Interviewer: The target is a serine protease from Paenibacillus, or possibly one domain of it: MNRLFRLAADERIANRAEPNMMTHGTVRRLEEEAGVEEQPLVFPIRERNAVEYVDYMDRPMPLLSDRVKRLIELYMPELRWRPVILTDMKRERQEVYWMTSLPRLSCLSPDSEFHKDGGLKRLVLEGKRNYRPLFQVDGIRERVWIVNLALAESLLRRDVYGVHFIEIELDQKLGHEFDAE

The starting design is a 65-residue minibinder: MNKYVKKVIEYFESEGYVVKDKKELKAKLKDYVELLDNSKNLTIKEILKIALKILKIIKKYFKKA

The two are predicted to dock like this:
């Protein structure tokens, strides 16, 4: 039985480190280069009085801490990673983050609901299929990254910081029993 | 010149600092900037050291107005 979780940034941590001077044009270019370009990027962070170095940053683009990247590699060795070095100029501190391009899966259940403007209202995924340990949901405007139970538990056992795992509703009621025939 | 160096300098200027000796700063940065511009041949650890060294050099040459 599948159990899937959305990997989400903990929005209660308002002072998360984030890259500075990342214009819309820069983000768009980096998204186009995903999975192709491997040359490291270096950005200063946005200056703040106190800064938290979380394991997952979702804005303006998804970045993963080195320890989370290393763990994900055990589950998905085929992923290609680009280093993103964040420099904290005030504290003279540097942290290595990683960006990647995840496989996109077209796995929406018909039970998923959208607002009239096309925004996601209720996310329901297919229950009867094999899922990769980490993937991005295709077919929606929002960036939704999904982890399976094994990867979610591995991350939780390592006390990942600034990350929420939100269990995803699955559509598996009638189809599972009938398909078993 | 180098985008990272420009961003670091812009940060200090935005915080109200002014450069003490621009020519000396440029001379001190020259070799490190060249290494960073050719970073494809460097390990991540080497890039971290160079980026941090650049920051420390720039910070030394800026003072509060």
């Amino acid at each position: 039985m599948n159990r899937l979780f959305r990997l989400a940034a903990d929005e209660r941590i308002a002072n998360r480190a984030e890259p500075n001077m990342m214009t819309h044009g820069t983000v768009r270019r980096l998204e186009e280069e995903a999975g192709v370009e491997e040359q490291p990027l270096v950005f200063p962070i946005r200056e703040r009085n106190a800064v938290e170095y979380v394991d997952y940053m979702d804005r303006p683009m998804p970045l993963l801490s080195d320890r989370v990247k290393r763990l994900i590699e055990l589950y998905m060795p085929e992923l290609r990673w680009r280093p993103v070095i964040l420099t904290d100029m005030k504290r003279e501190r540097q942290e290595v983050y990683w960006m990647t391009s995840l496989p996109r899966l077209s796995c929406l259940s018909p039970d998923s609901e959208f607002h009239k403007d096309g925004g996601l209202k209720r996310l329901v995924l297919e229950g009867k299929r094999n899922y990769r340990p980490l993937f991005q949901v295709d077919g929606i405007r929002e960036r939704v990254w999904i982890v399976n139970l094994a990867l979610a538990e591995s991350l939780l056992r390592r006390d990942v910081y600034g990350v929420h795992f939100i269990e995803i509703e699955l559509d598996q009621k009638l189809g599972h029993e009938f398909d078993a025939e | 010149m180098n985008k990272y160096v420009k961003k670091v300098i812009e940060y200090f200027e935005s915080e109200g600092y002014v450069v003490k000796d621009k020519k000396e700063l440029k001379a001190k940065l020259k070799d490190y900037v060249e290494l960073l511009d050719n970073s494809k041949n460097l390990t991540i650890k080497e890039i971290l050291k160079i980026a941090l060294k650049i920051l420390k050099i720039i910070k030394k040459y800026f003072k509060k107005a």

Where do they meet?

Designer: Every structure and binding effect here is computed, and none is measured in a laboratory. Binder helix 1 lies against target V42, E47 and M89, near R29, and a binder loop reaches target Q39. Helix 3 covers a hydrophobic patch formed by target P40, P83, I85, V96 and W98, then runs past Q94 and E92.

Interviewer: What does the first binder mutation, L52M in helix 3, do?

Designer: It is predicted to boost binding, so this variant becomes the template, the design that later steps build on. Leucine rests against target E92, while methionine reaches both E92 and Q94. Its longer, flexible chain probably fits this surface better, although binder K56 loses its packing against E92.

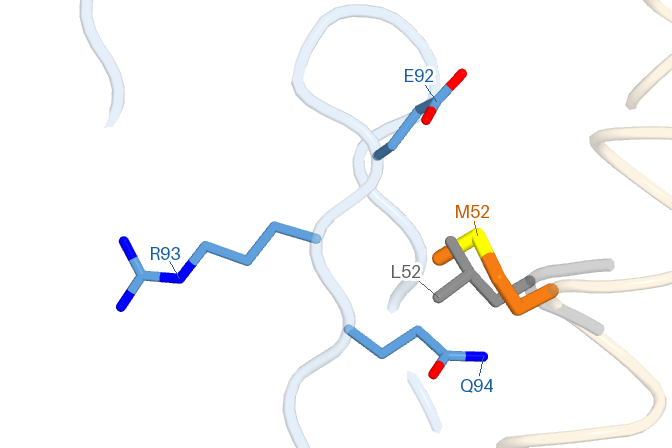
L52M is shown with the old side chain in gray, the new one in orange, and target E92, R93 and Q94 in blue. In every panel, a dashed line is a polar contact in that particular model; the text counts only contacts that most of the models share.

Interviewer: And L36F, in helix 2?

Designer: That variant is expected to be a much weaker binder. Leucine only grazes target Q39 and V42. A rigid ring may be hard to accommodate, but the variant has no reliable bound model to confirm that.

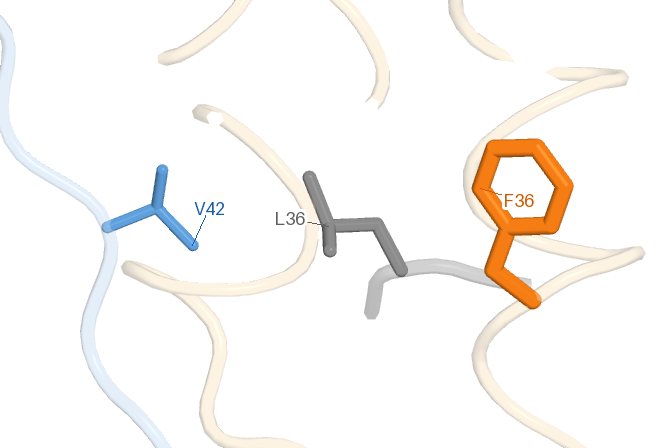
L36F is shown near target V42, with the variant overlaid on the template's pose.

Interviewer: How does E10R fare in helix 1?

Designer: It is predicted to diminish binding. Both glutamate and arginine lie against target M21, so the contacts don't explain the loss.

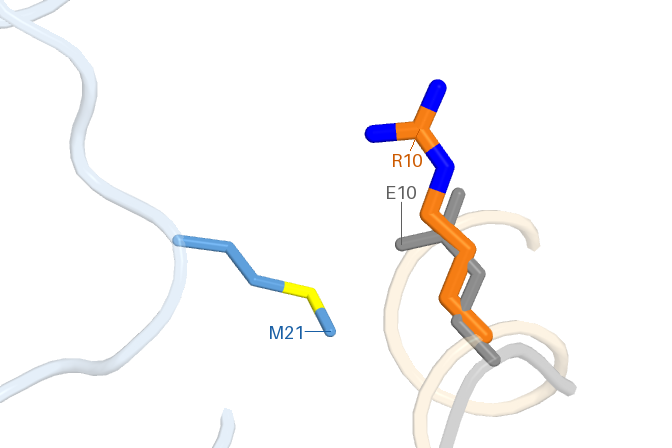
E10R is shown beside target M21.

Interviewer: What happens with M52Q?

Designer: Binding is predicted to diminish sharply. Glutamine is about as long as methionine, yet it hardly reaches target E92 and Q94, suggesting that a polar tip packs poorly here. Binder L48 also loses its backbone hydrogen bond to Q94, and binder K7 comes off target M21.

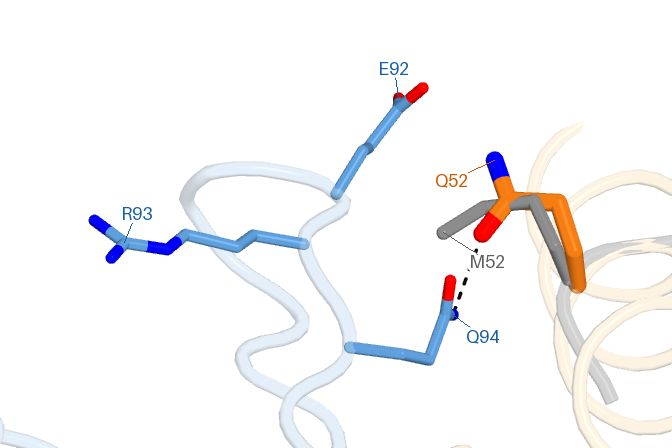
M52Q is shown with target E92, R93 and Q94.

Interviewer: What about I47L, in helix 3?

Designer: This is expected to be a weaker binder. Either side chain contacts target P40 and I85, but with leucine, binder I44 loses touch with target V96. Moving the branch point may disturb the neighboring packing.

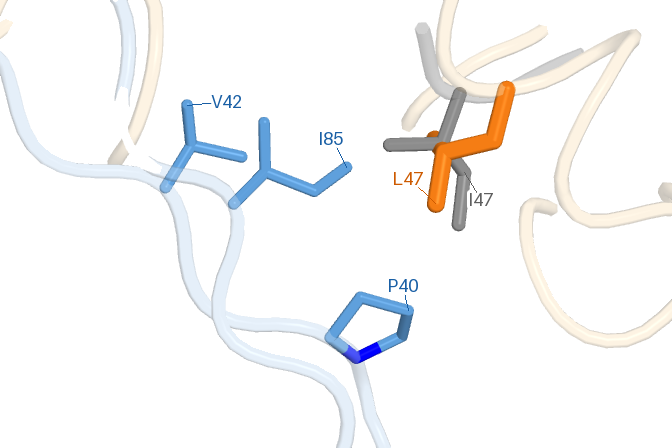
I47L is shown with target P40, V42 and I85.

Interviewer: And E10K?

Designer: It is predicted to diminish binding. Lysine gives up most of glutamate's contact with target M21. Since arginine keeps that contact and also fares worse, the charge reversal is the likelier common cause, though no charged target partner is evident.

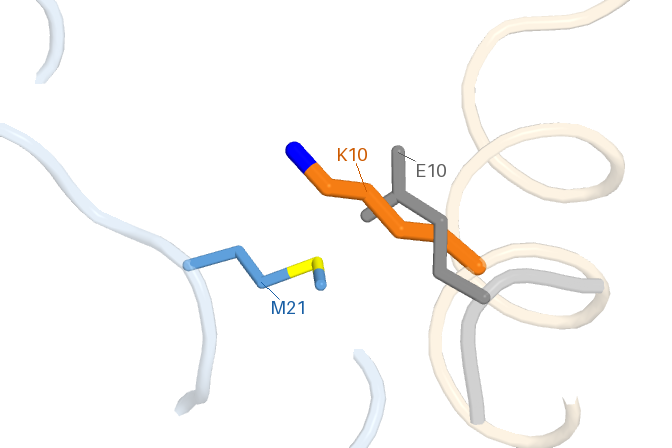
E10K is shown beside target M21.

Interviewer: The next step is I44V, in helix 3. What follows?

Designer: Predicted binding is essentially unchanged, and the template keeps isoleucine. The shorter valine retains target P83 and V96 but no longer reaches W98, which suggests that contact contributes little.

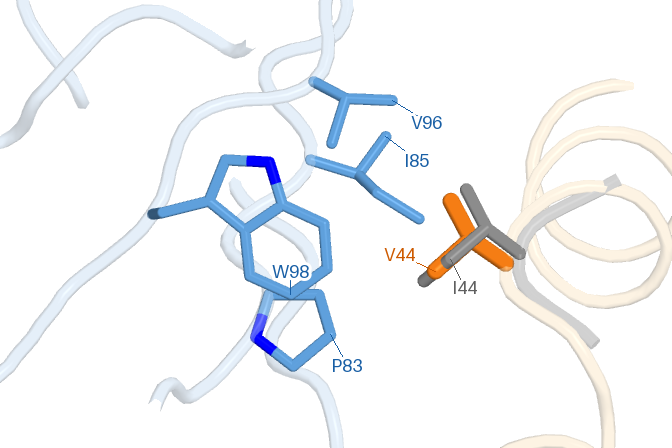
I44V is shown with target P83, I85, V96 and W98.

Interviewer: How about K56R, farther along that helix?

Designer: The variant is expected to be a stronger binder, making the template L52M/K56R. Lysine only brushes target E92, whereas arginine forms a salt bridge with it, probably helped by its longer reach and broad charged group. Binder L55 also gains contact with E92, while binder I44 loses target V96.

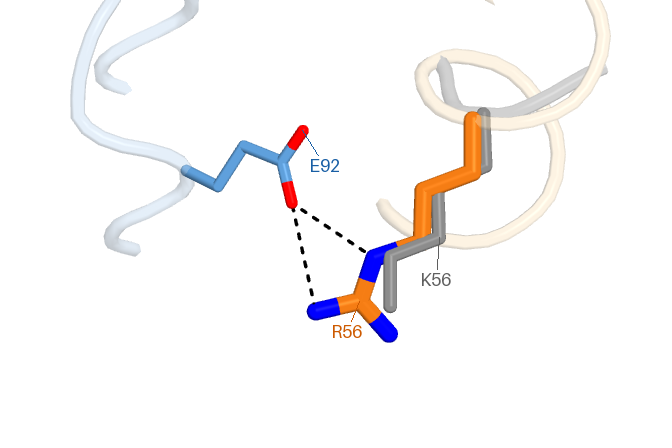
K56R is shown beside target E92.

Interviewer: What does K3M do in helix 1?

Designer: It is predicted to boost binding and joins the template. Lysine places a positive charge near target R29, which is also positive. Methionine has no consistent target contact at this step, so relief of that repulsion is the likely benefit. Elsewhere, binder I44 regains target V96, and binder L55 leaves target E92.

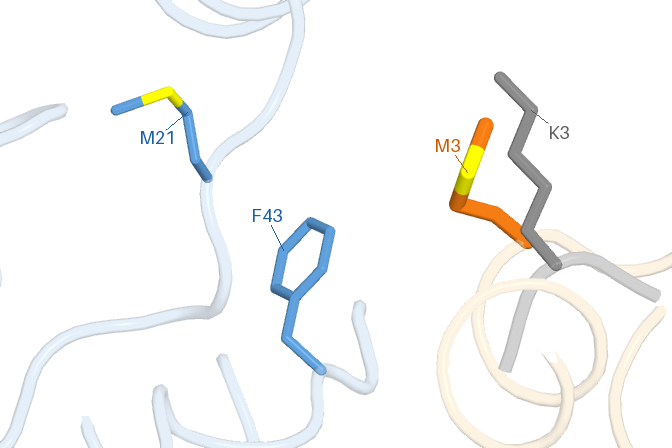
K3M is shown with target M21 and F43.

Interviewer: And K59H, in helix 3?

Designer: A weaker binder is expected. Lysine forms a salt bridge with target E92, while histidine, shorter and mostly uncharged, finds no lasting partner. A new backbone hydrogen bond between binder L36 and target Q39 apparently cannot compensate.

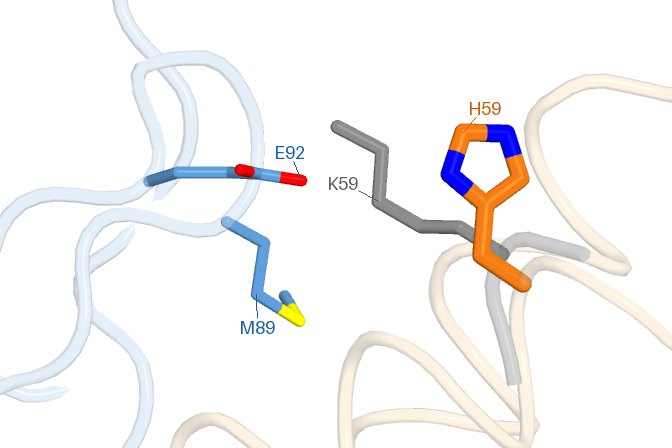
K59H is shown with target M89 and E92.

Interviewer: How does M52H compare with the template?

Designer: It is predicted to diminish binding greatly. Histidine keeps methionine's contact with target E92 but loses Q94, even as binder M3 picks up target F43. Together with leucine and glutamine, this suggests that position 52 needs both reach and a nonpolar, flexible chain.

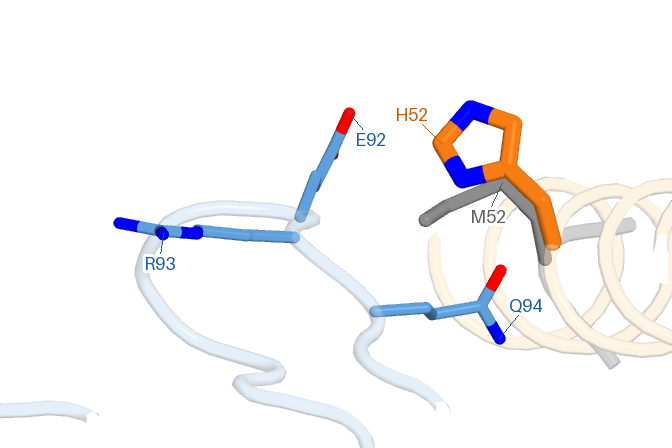
M52H is shown with target E92, R93 and Q94.

Interviewer: What about its neighbor, with A51L?

Designer: That is expected to give a weaker binder. Alanine only skims target V42, T87 and Q94. Leucine presses against target V42 and I85, and binder L55 gains target E92, but binder Y4 loses target F43 and P44. The added bulk may push helix 1 out of its preferred fit.

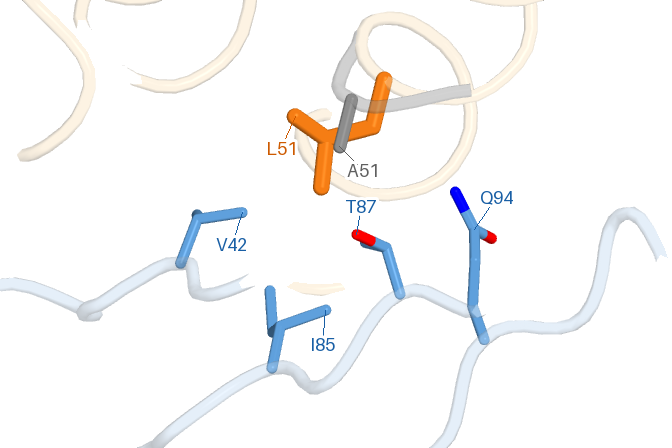
A51L is shown with target V42, I85, T87 and Q94.

Interviewer: And K7L, in helix 1?

Designer: Binding is predicted to stay about level, so lysine remains. It lies against target N20 and P44, while leucine contacts target F43 and P44. The exchange appears roughly even.

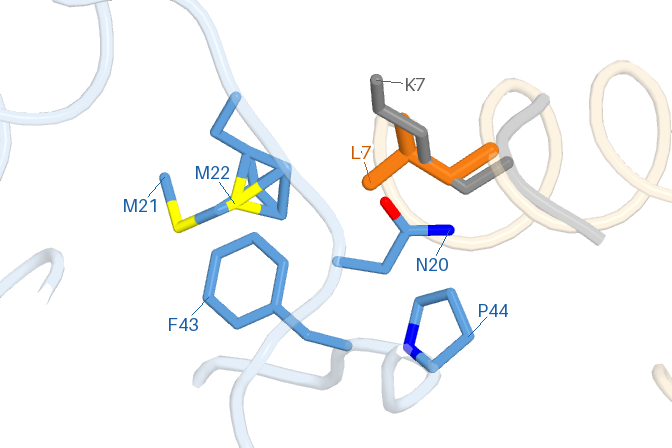
K7L is shown with target N20, M21, M22, F43 and P44.

Interviewer: What comes of D37F, in helix 2?

Designer: A far weaker binder is expected. Aspartate takes part in a backbone hydrogen bond with target Q39, and the phenylalanine variant cannot be placed on the target with confidence. A large hydrophobic ring might upset the local backbone arrangement, but the cause is uncertain.

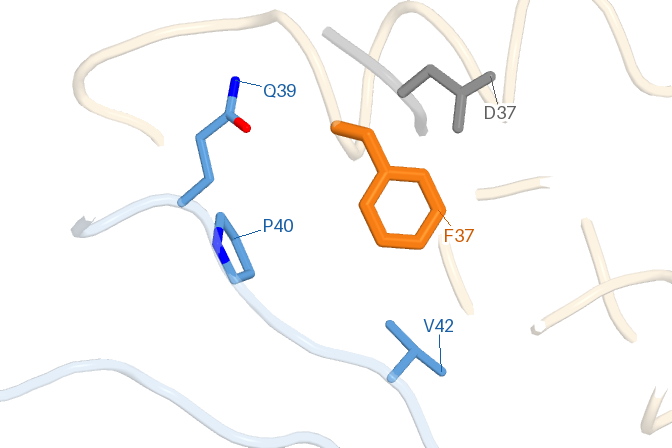
D37F is shown with target Q39, P40 and V42.

Interviewer: And Y11Q, in helix 1?

Designer: This mutation is predicted to boost binding and is carried forward. Tyrosine rests on target E47 and M89. Glutamine keeps M89 and hydrogen bonds to target N20 and the backbone of target I45. Binder V8 and F12 also gain contacts with target P44 and M89, respectively. The slimmer amide may let the helix settle better, outweighing two changes: binder E15 nears the like-charged target E47, and binder I44 loses target V96 and W98.

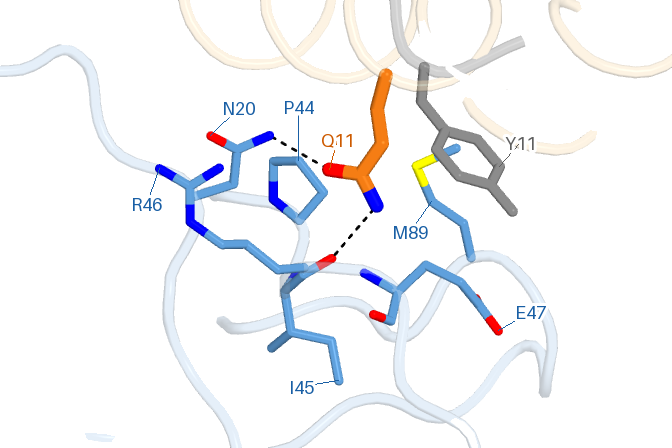
Y11Q is shown with target N20, P44, I45, R46, E47 and M89.

Interviewer: Which design is best overall?

Designer: K3M/Y11Q/L52M/K56R is expected to be a much stronger binder than the starting design, and its interface is modelled with confidence. Its sequence is: MNMYVKKVIEQFESEGYVVKDKKELKAKLKDYVELLDNSKNLTIKEILKIAMKILRIIKKYFKKA

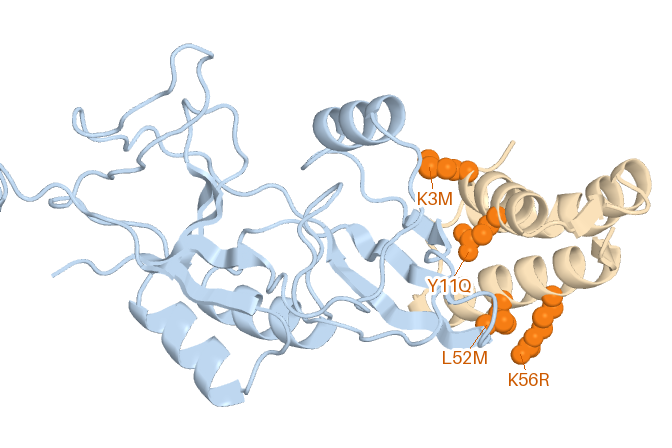
The whole final complex shows the target in pale blue and the binder in pale orange, with the K3M/Y11Q/L52M/K56R side chains as orange spheres.

Interviewer: So what does this target want from a binder?

Designer: On binder helix 3, the predictions favor nonpolar side chains of particular shapes: I47 against target P40 and I85, L48 against target I85, Q94 and V96, and flexible M52 across target E92 and Q94. They favor a small residue at binder position 51, and long positive side chains, R56 and K59, paired with target E92.

On helix 1, they favor an uncharged residue at position 3, near target R29, and an amide at 11 that can hydrogen bond to target N20 and I45. Binder Y4, V8 and F12 supply packing across target V42, F43, P44 and M89. Binder positions 7 and 44 tolerate leucine and valine, respectively.

The predictions argue against positive charge at binder position 10, phenylalanine at 36 or 37, leucine at 47 or 51, polar replacements at 52, and giving up the salt bridge at 59.